# Reading a Nanobody Interface on a UspA Domain

The target is a UspA domain-containing protein from Pteriomorphia, a group of bivalve molluscs. The binder is a nanobody, a single antibody domain that reaches its target mostly through three loops, CDR1 to CDR3. Structures and outcomes alike are computed predictions, and none has been tested in the laboratory.

Target sequence: MAEETPESRLSKNVVIAYDGSEHAKNAVKFYAEKLHMPGDHVFLVYSVEVSDVIQQGKVQSAPFSMDPEVFKDLVQKEVKRIQGELIEFAKYLRAMKLEGTVKSTHAQKPGEGILNIAKEVNASLIITGSRGQSKLRRTFLGSVSDYVMHHSPVPVLVCRREN

Starting nanobody: EVQLQASGGGLVQAGGSLRLSCAASGSKSSSFDTAWYRQSPGKERELVAKSDKKSTDLADSVKGRFTISNDAAKNTVDLQMNSLKPEDTAVYYCNAEWLSSPPGNNDLPVVWGQGTQVTVSS

Here is the predicted structure of the unmutated complex.
Amino acid sequence: MAEETPESRLSKNVVIAYDGSEHAKNAVKFYAEKLHMPGDHVFLVYSVEVSDVIQQGKVQSAPFSMDPEVFKDLVQKEVKRIQGELIEFAKYLRAMKLEGTVKSTHAQKPGEGILNIAKEVNASLIITGSRGQSKLRRTFLGSVSDYVMHHSPVPVLVCRREN
Amino acid sequence: EVQLQASGGGLVQAGGSLRLSCAASGSKSSSFDTAWYRQSPGKERELVAKSDKKSTDLADSVKGRFTISNDAAKNTVDLQMNSLKPEDTAVYYCNAEWLSSPPGNNDLPVVWGQGTQVTVSS
């Protein structure tokens, strides 16, 4: 029994974990130069780690006695920061001449956020950058790539900093 | 979900004029400016003109010849091209330059769609 050829599925959805860092940009460049096919739709996904201070309401309201107005200001500032990042990411996607969508999500583990979006958009491929040490010892939010590799139902490409 | 579609291209002799239209569907136009791009064979897509509240941001190569305007009744952003030159031959696209998140949805699409061919004969 013959299956329908791959051409009958003209487009694929690709999720690229993206935070505007140099490593994330290198992953997008690699995709654009080496993997991109006409008809692809790229999702640049900004997965934001939930902060105990801002995102878990129980922390802000009870244990820490934070002034409700201060909490509201912090949340509003974070929302505006994220929106500003998404606007810049859309400019980048457009500059790369790619068709796609810039999305944000919040999760306790950023890798979960990436997988949740990948399911939502029926992604065929997930691409992550390998985060090098740009400073401190928080080397590898490569816990994103580790998490995604271990839990992804679709192929994962981890793009290293340089060849 | 915002979709922008370019139309109005054609064949014209050097020195002639054309008017392109960018139609928006499903849009909340206050969240973005419309931008016109073009792509000549063998070249990268380049920004030509961007609509904004005050005026326009025009590429140097088209200043004085192209004008961008809004038609609120048709919900289009038009590009009037005068004094056309052979080097203006390209596929012209329109796209969104986001200013803020769309109401009710923070996803920012970047969709090029089909462009409209402009051919200027010498």
């Amino acid at each position: 029994m013959a299956e329908e050829t791959p051409e009958s599925r003209l487009s694929k959805n690709v999720v690229i974990a993206y935070d505007g860092s140099e490593h994330a940009k290198n992953a997008v460049k690699f995709y654009a130069e080496k993997l991109h096919m006409p008809g692809d739709h790229v999702f640049l996904v900004y997965s934001v780690e939930v902060s105990d201070v801002i995102q878990q309401g129980k922390v802000q309201s009870a244990p820490f006695s934070m002034d409700p107005e201060v909490f509201k200001d912090l949340v509003q500032k974070e929302v505006k920061r994220i929106q500003g990042e998404l606007i810049e990411f859309a400019k980048y996607l457009r500059a790369m001449k790619l068709e796609g969508t810039v999305k944000s999500t919040h999760a306790q583990k950023p890798g979960e956020g990436i997988l949740n979006i990948a399911k939502e958009v029926n992604a065929s491929l997930i691409i992550t950058g390998s985060r090098g040490q740009s400073k401190l010892r928080r080397t590898f939010l490569g816990s994103v790539s580790d998490y995604v590799m271990h839990h992804s139902p679709v192929p994962v490409l981890v793009c290293r900093r340089e060849n | 979900e915002v979709q922008l579609q370019a139309s109005g291209g054609g064949l014209v002799q050097a020195g002639g004029s054309l008017r392109l239209s960018c139609a928006a569907s499903g849009s909340k136009s206050s969240s973005f400016d419309t931008a016109w791009y073009r792509q000549s064979p063998g070249k990268e897509r380049e920004l030509v003109a961007k609509s904004d509240k005050k005026s326009t941001d025009l590429a140097d190569s088209v200043k004085g010849r192209f004008t961008i305007s809004n038609d609120a009744a048709k919900n289009t952003v038009d590009l009037q091209m005068n004094s056309l030159k052979p080097e203006d031959t390209a596929v012209y696209y329109c796209n969104a330059e986001w200013l803020s998140s769309p109401p009710g949805n923070n996803d920012l699409p970047v969709v090029w769609g089909q462009g409209t061919q402009v051919t200027v004969s010498s």

Residues are numbered sequentially along each chain. The target site combines a helix, a neighboring strand and the loop between them. The helix offers hydrophobic L86, I87, A90 and L93 beside positively charged R94. The loop holds K97, L98 and E99, and the strand runs from G100 to S104.

In the starting model, CDR3 did most of the work. Binder L108 and V110 covered the helix's hydrophobic residues, and their backbones hydrogen-bonded to the backbones of target V102 and G100. Binder E97 formed a salt bridge with R94, and D107 formed one with K103. N95 rested against R94 and V111 against E99. From the framework, Y37, R45 and W112 contacted R94 and the loop.

Each round mutated the template, meaning the best design so far. A mutant became the new template only if it was predicted to be better.

## Round 1: P109T + V111F

Both mutations sat near the end of CDR3, and together they were predicted to weaken binding. P109 had only grazed target G100 and T101, while T109 gained a hydrogen bond to T101. V111 had rested against E99, but F111 made only slight contact there. The larger aromatic ring may have suited that spot less well. The template stayed unchanged.

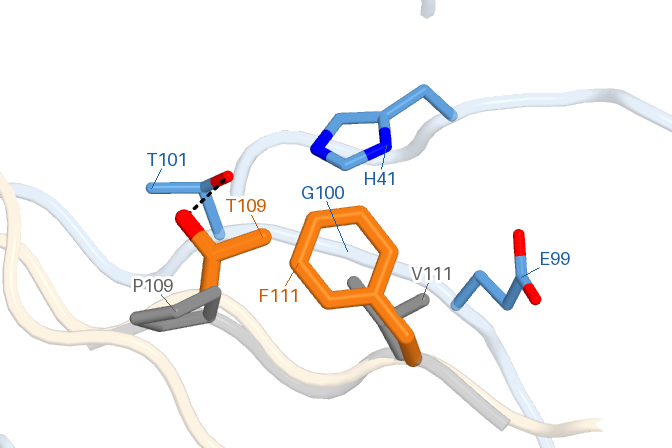
P109T and V111F near target H41, E99, G100 and T101, with the old side chains gray, the new ones orange and the target's residues blue. Dashes in these pictures mark polar contacts in a single prediction; the text follows the consensus of the predictions, so the two can differ.

## Round 2: N95K + P109G + V110L

This CDR3 trio was a far poorer predicted binder, and the template was kept. In the template, N95 touched R94, and V110 covered A90, L93 and R94. The mutant's interface could not be placed reliably, so its new contacts are unknown. One plausible problem is that K95 brought a positive charge toward the positive R94.

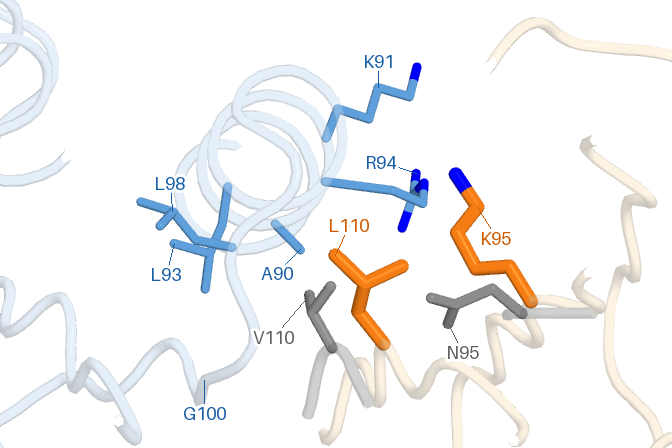
N95K and V110L laid onto the earlier design's pose, near target A90, K91, L93, R94, L98 and G100.

## Round 3: N95L + D107N + P109Q

These mutations were expected to reduce affinity severely, so the template did not change. D107 had paired its negative charge with target K103. N107 is neutral and cannot form that salt bridge, which may have contributed. The model gave no trustworthy placement, and the three effects cannot be separated.

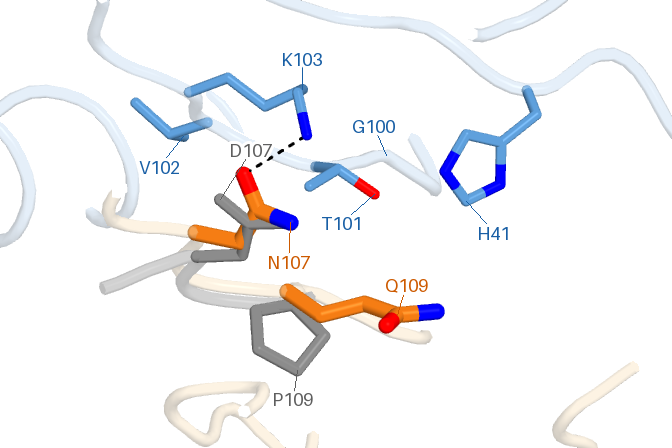
D107N and P109Q near target H41, G100, T101, V102 and K103.

## Round 4: L99I + D107S + L108Y

Binding was predicted to diminish greatly, and the template survived. L99 had made only light contact with I87, whereas L108 lay against L86, I87 and A90. S107, like N107 before it, lacked the charge that had paired with K103, a possible cause. Without a dependable pose, the roles of I99 and Y108 stay open.

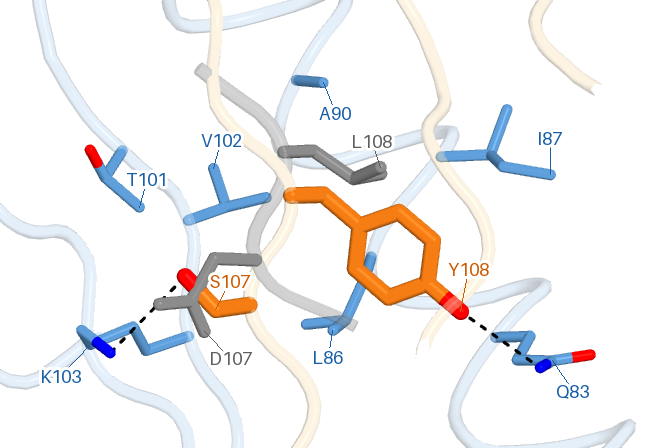
D107S and L108Y near target Q83, L86, I87, A90, T101, V102 and K103.

## Round 5: S100F + V110S

This pair was expected to hurt binding badly, and neither mutation was carried forward. Binder S100 had only brushed I87, but V110 was a substantial hydrophobic contact with A90 and L93. S110 is smaller and more polar, so it probably offered those residues less. F100 may also have contributed, as the mutant's interface was not resolved with confidence.

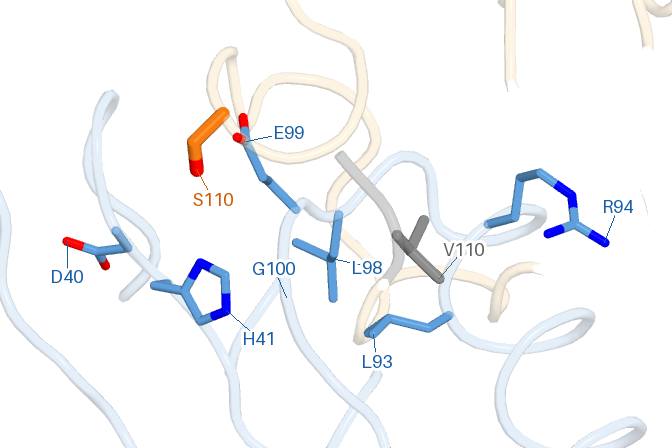
V110S laid onto the earlier design's pose, near target D40, H41, L93, R94, L98, E99 and G100.

## Round 6: N95Y + S100I + V110Y

The triple mutant was predicted to bind far more weakly, leaving the template as it was. N95 and V110 both neighbored R94, and each became a large aromatic residue. Y110 may simply have been too bulky for the space V110 had filled. That remains an inference, since no reliable contacts were available.

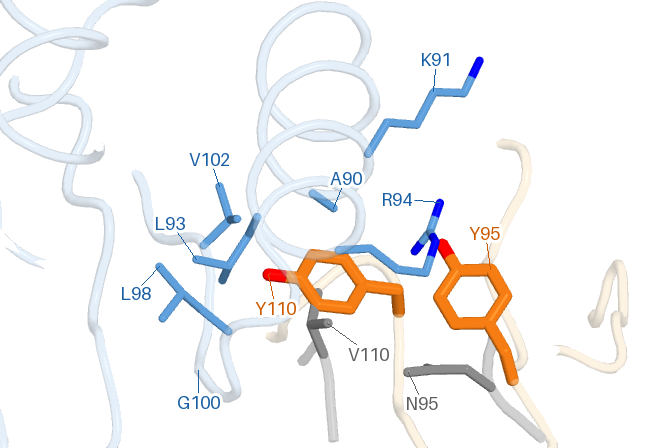
N95Y and V110Y laid onto the earlier design's pose, near target A90, K91, L93, R94, L98, G100 and V102.

## Round 7: E97W + L99Y + L108V + V110F

These four CDR3 mutations made a much poorer predicted binder, and all were dropped. They replaced the E97 partner of R94 and altered both main hydrophobic contacts, L108 and V110. F110, like Y110, was much larger than valine, so crowding is again possible. No confident interface emerged to show which mutation mattered most.

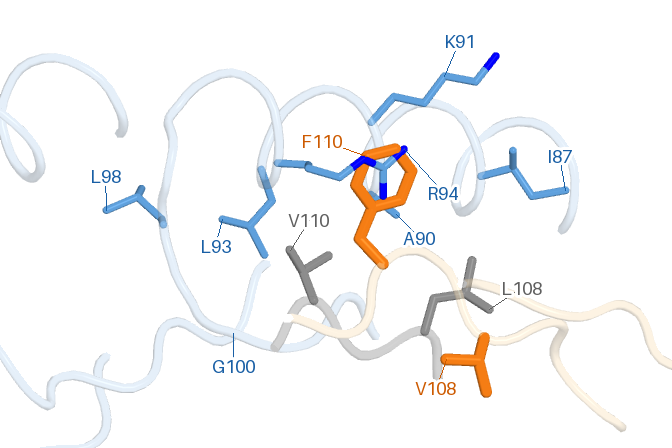
L108V and V110F laid onto the earlier design's pose, near target I87, A90, K91, L93, R94, L98 and G100.

## Round 8: D33E + L108F + P109H

This combination, one mutation in CDR1 and two in CDR3, was predicted to strengthen binding and became the new template. F108 kept L108's hydrophobic contacts and its backbone bond to V102. H109 gained a hydrogen bond and closer contact with T101, which the polar ring of histidine may explain. E33 had no steady target contact, and V110 lost its contacts with A90 and R94, so the gain had a cost.

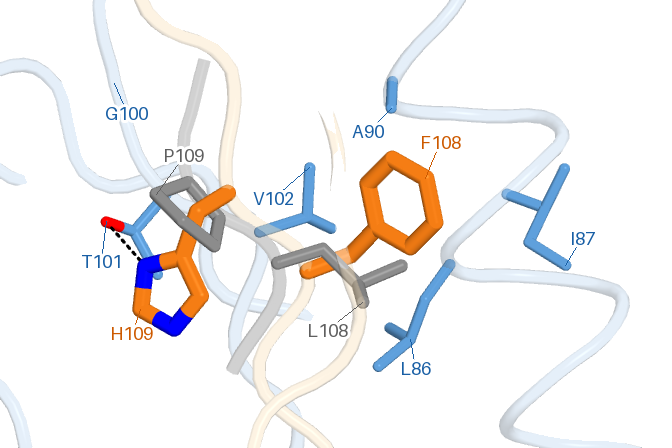
L108F and P109H near target L86, I87, A90, G100, T101 and V102.

## Round 9: N106D + D107E + V110G

The mutant was expected to lose a great deal of affinity, so the round 8 template remained. N106 had made light contacts across the helix and strand. E107 preserved the negative charge of D107, so loss of charge there cannot be the explanation. G110 removed valine's hydrophobic side chain beside L93, a more likely weakness, though the pose was too uncertain to confirm it.

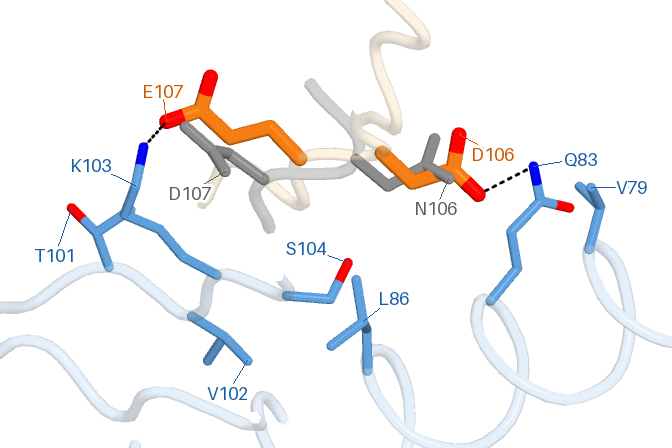
N106D and D107E near target V79, Q83, L86, T101, V102, K103 and S104.

## Round 10: N106F + H109R

Binding was predicted to drop sharply, and the template kept N106 and H109. H109 had bonded to T101, while N106 had touched its surroundings only lightly. With no dependable placement for F106 or R109, the contacts do not explain the result.

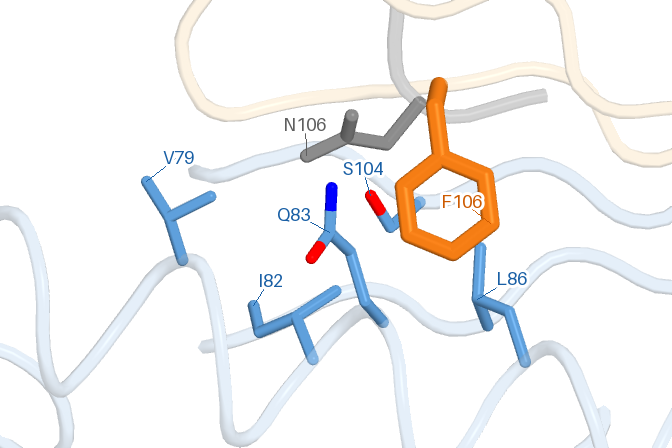
N106F near target V79, I82, Q83, L86 and S104.

## Round 11: E97M + L99I + N105R + N106L

These four mutations were predicted to boost binding, and all entered the template. M97 gave up the salt bridge with R94 but contacted A90, K91 and R94. E33, carried from round 8, now formed a salt bridge with R94 itself. R105 sat near the like-charged K103 yet paired with the target's E120, an attraction of opposite charges that may have helped. L106 reached Q83, while I99 had no steady contact.

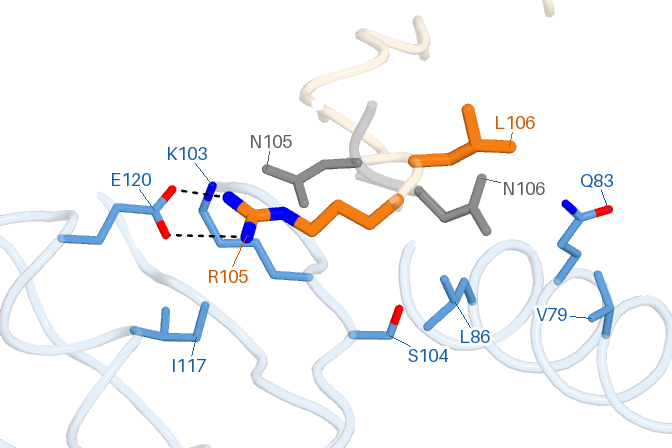
N105R and N106L near target V79, Q83, L86, K103, S104, I117 and E120.

## Round 12: L106R + F108Y + V110T

Predicted binding was about the same, and the existing template was retained. R106 still touched Q83, and Y108 kept its contacts with L86, I87 and V102. T110 held L93 and the backbone bond to G100 but lost A90 and R94, perhaps because threonine is more polar than valine. V111 regained E99, which may have offset part of that loss.

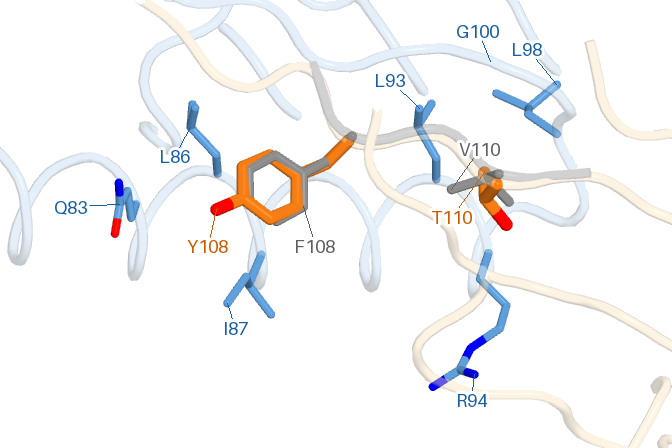
F108Y and V110T near target Q83, L86, I87, L93, R94, L98 and G100.

## Round 13: R105Y + D107M + F108L + V110I

This set was a far poorer predicted binder, and the template stood. Y105 and M107 removed two charges that had formed salt bridges, with E120 and K103 respectively. Losing both is a reasonable suspect, but L108 and I110 changed too, and the mutant's contacts were unreliable.

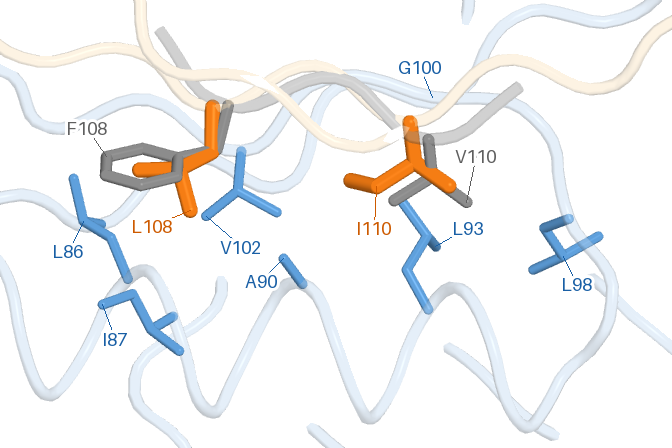
F108L and V110I near target L86, I87, A90, L93, L98, G100 and V102.

## Round 14: L106Y + D107N + F108M + V111I

Together these mutations were expected to reduce affinity, so none was kept. Several contacts grew: Y106 touched Q83 and L86, I111 met E99, and CDR1's F32 reached I87. N107, however, made only a hydrogen bond to K103 where D107 had made a salt bridge. That lost charge pairing is a likely contributor.

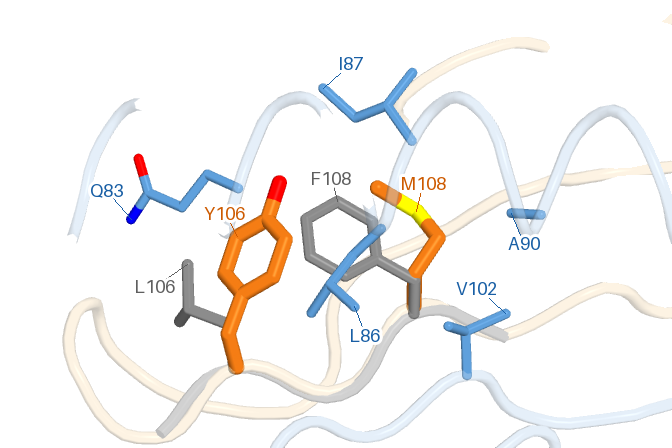
L106Y and F108M near target Q83, L86, I87, A90 and V102.

## Round 15: L106T + F108A

This pair was predicted to enhance binding and became the template. T106 moved from Q83 to L86, and its backbone hydrogen-bonded to S104. A108 kept L86 and the backbone bond to V102, while F32 took up contact with I87. H109 lost its contacts with T101. The smaller side chains may have let CDR3 settle better against the strand.

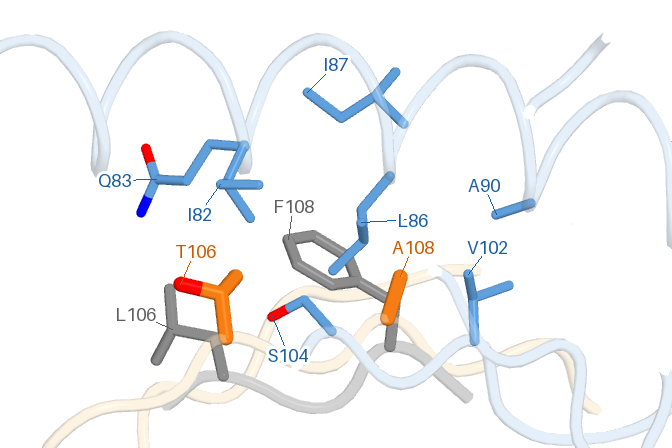
L106T and F108A near target I82, Q83, L86, I87, A90, V102 and S104.

## What this target wants from a binder

The round 15 design was the best overall, and its predicted binding was far stronger than the starting nanobody's.

Final design: EVQLQASGGGLVQAGGSLRLSCAASGSKSSSFETAWYRQSPGKERELVAKSDKKSTDLADSVKGRFTISNDAAKNTVDLQMNSLKPEDTAVYYCNAMWISSPPGRTDAHVVWGQGTQVTVSS

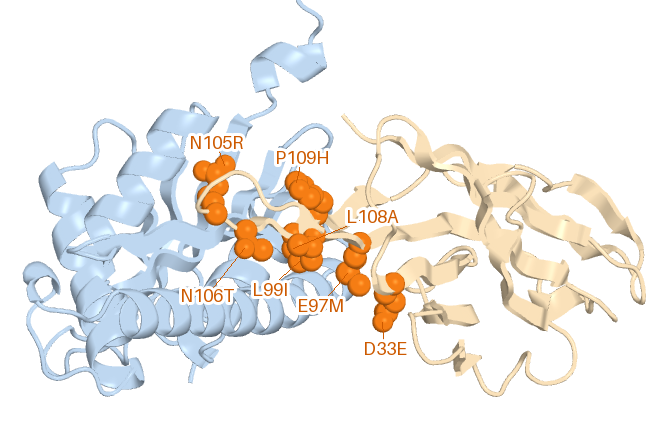
The whole final complex, with the target pale blue, the binder pale orange and the side chains that differ from the start shown as orange spheres.

The predictions favor a compact hydrophobic residue at binder position 110, facing A90 and L93. Valine was never bettered. Threonine was tolerated in one combination, while glycine, serine and larger replacements all appeared in much weaker mutants. At 107, aspartate facing K103 is the safest choice: neutral replacements always accompanied losses, and so did glutamate, so charge alone may not suffice.

Near R94, the predictions favor glutamate at 33, asparagine at 95 and methionine at 97. Arginine at 105 can pair with E120. Position 106 accepted several side chains, with threonine in the best design. Position 108 depended on its partners: phenylalanine and later alanine both joined improvements, and the backbone bond to V102 persisted in every reliable model.

It seems wise to avoid bulk at 110 and the loss of negative charge at 107. Most mutations were tested together, so these preferences are guides rather than isolated effects.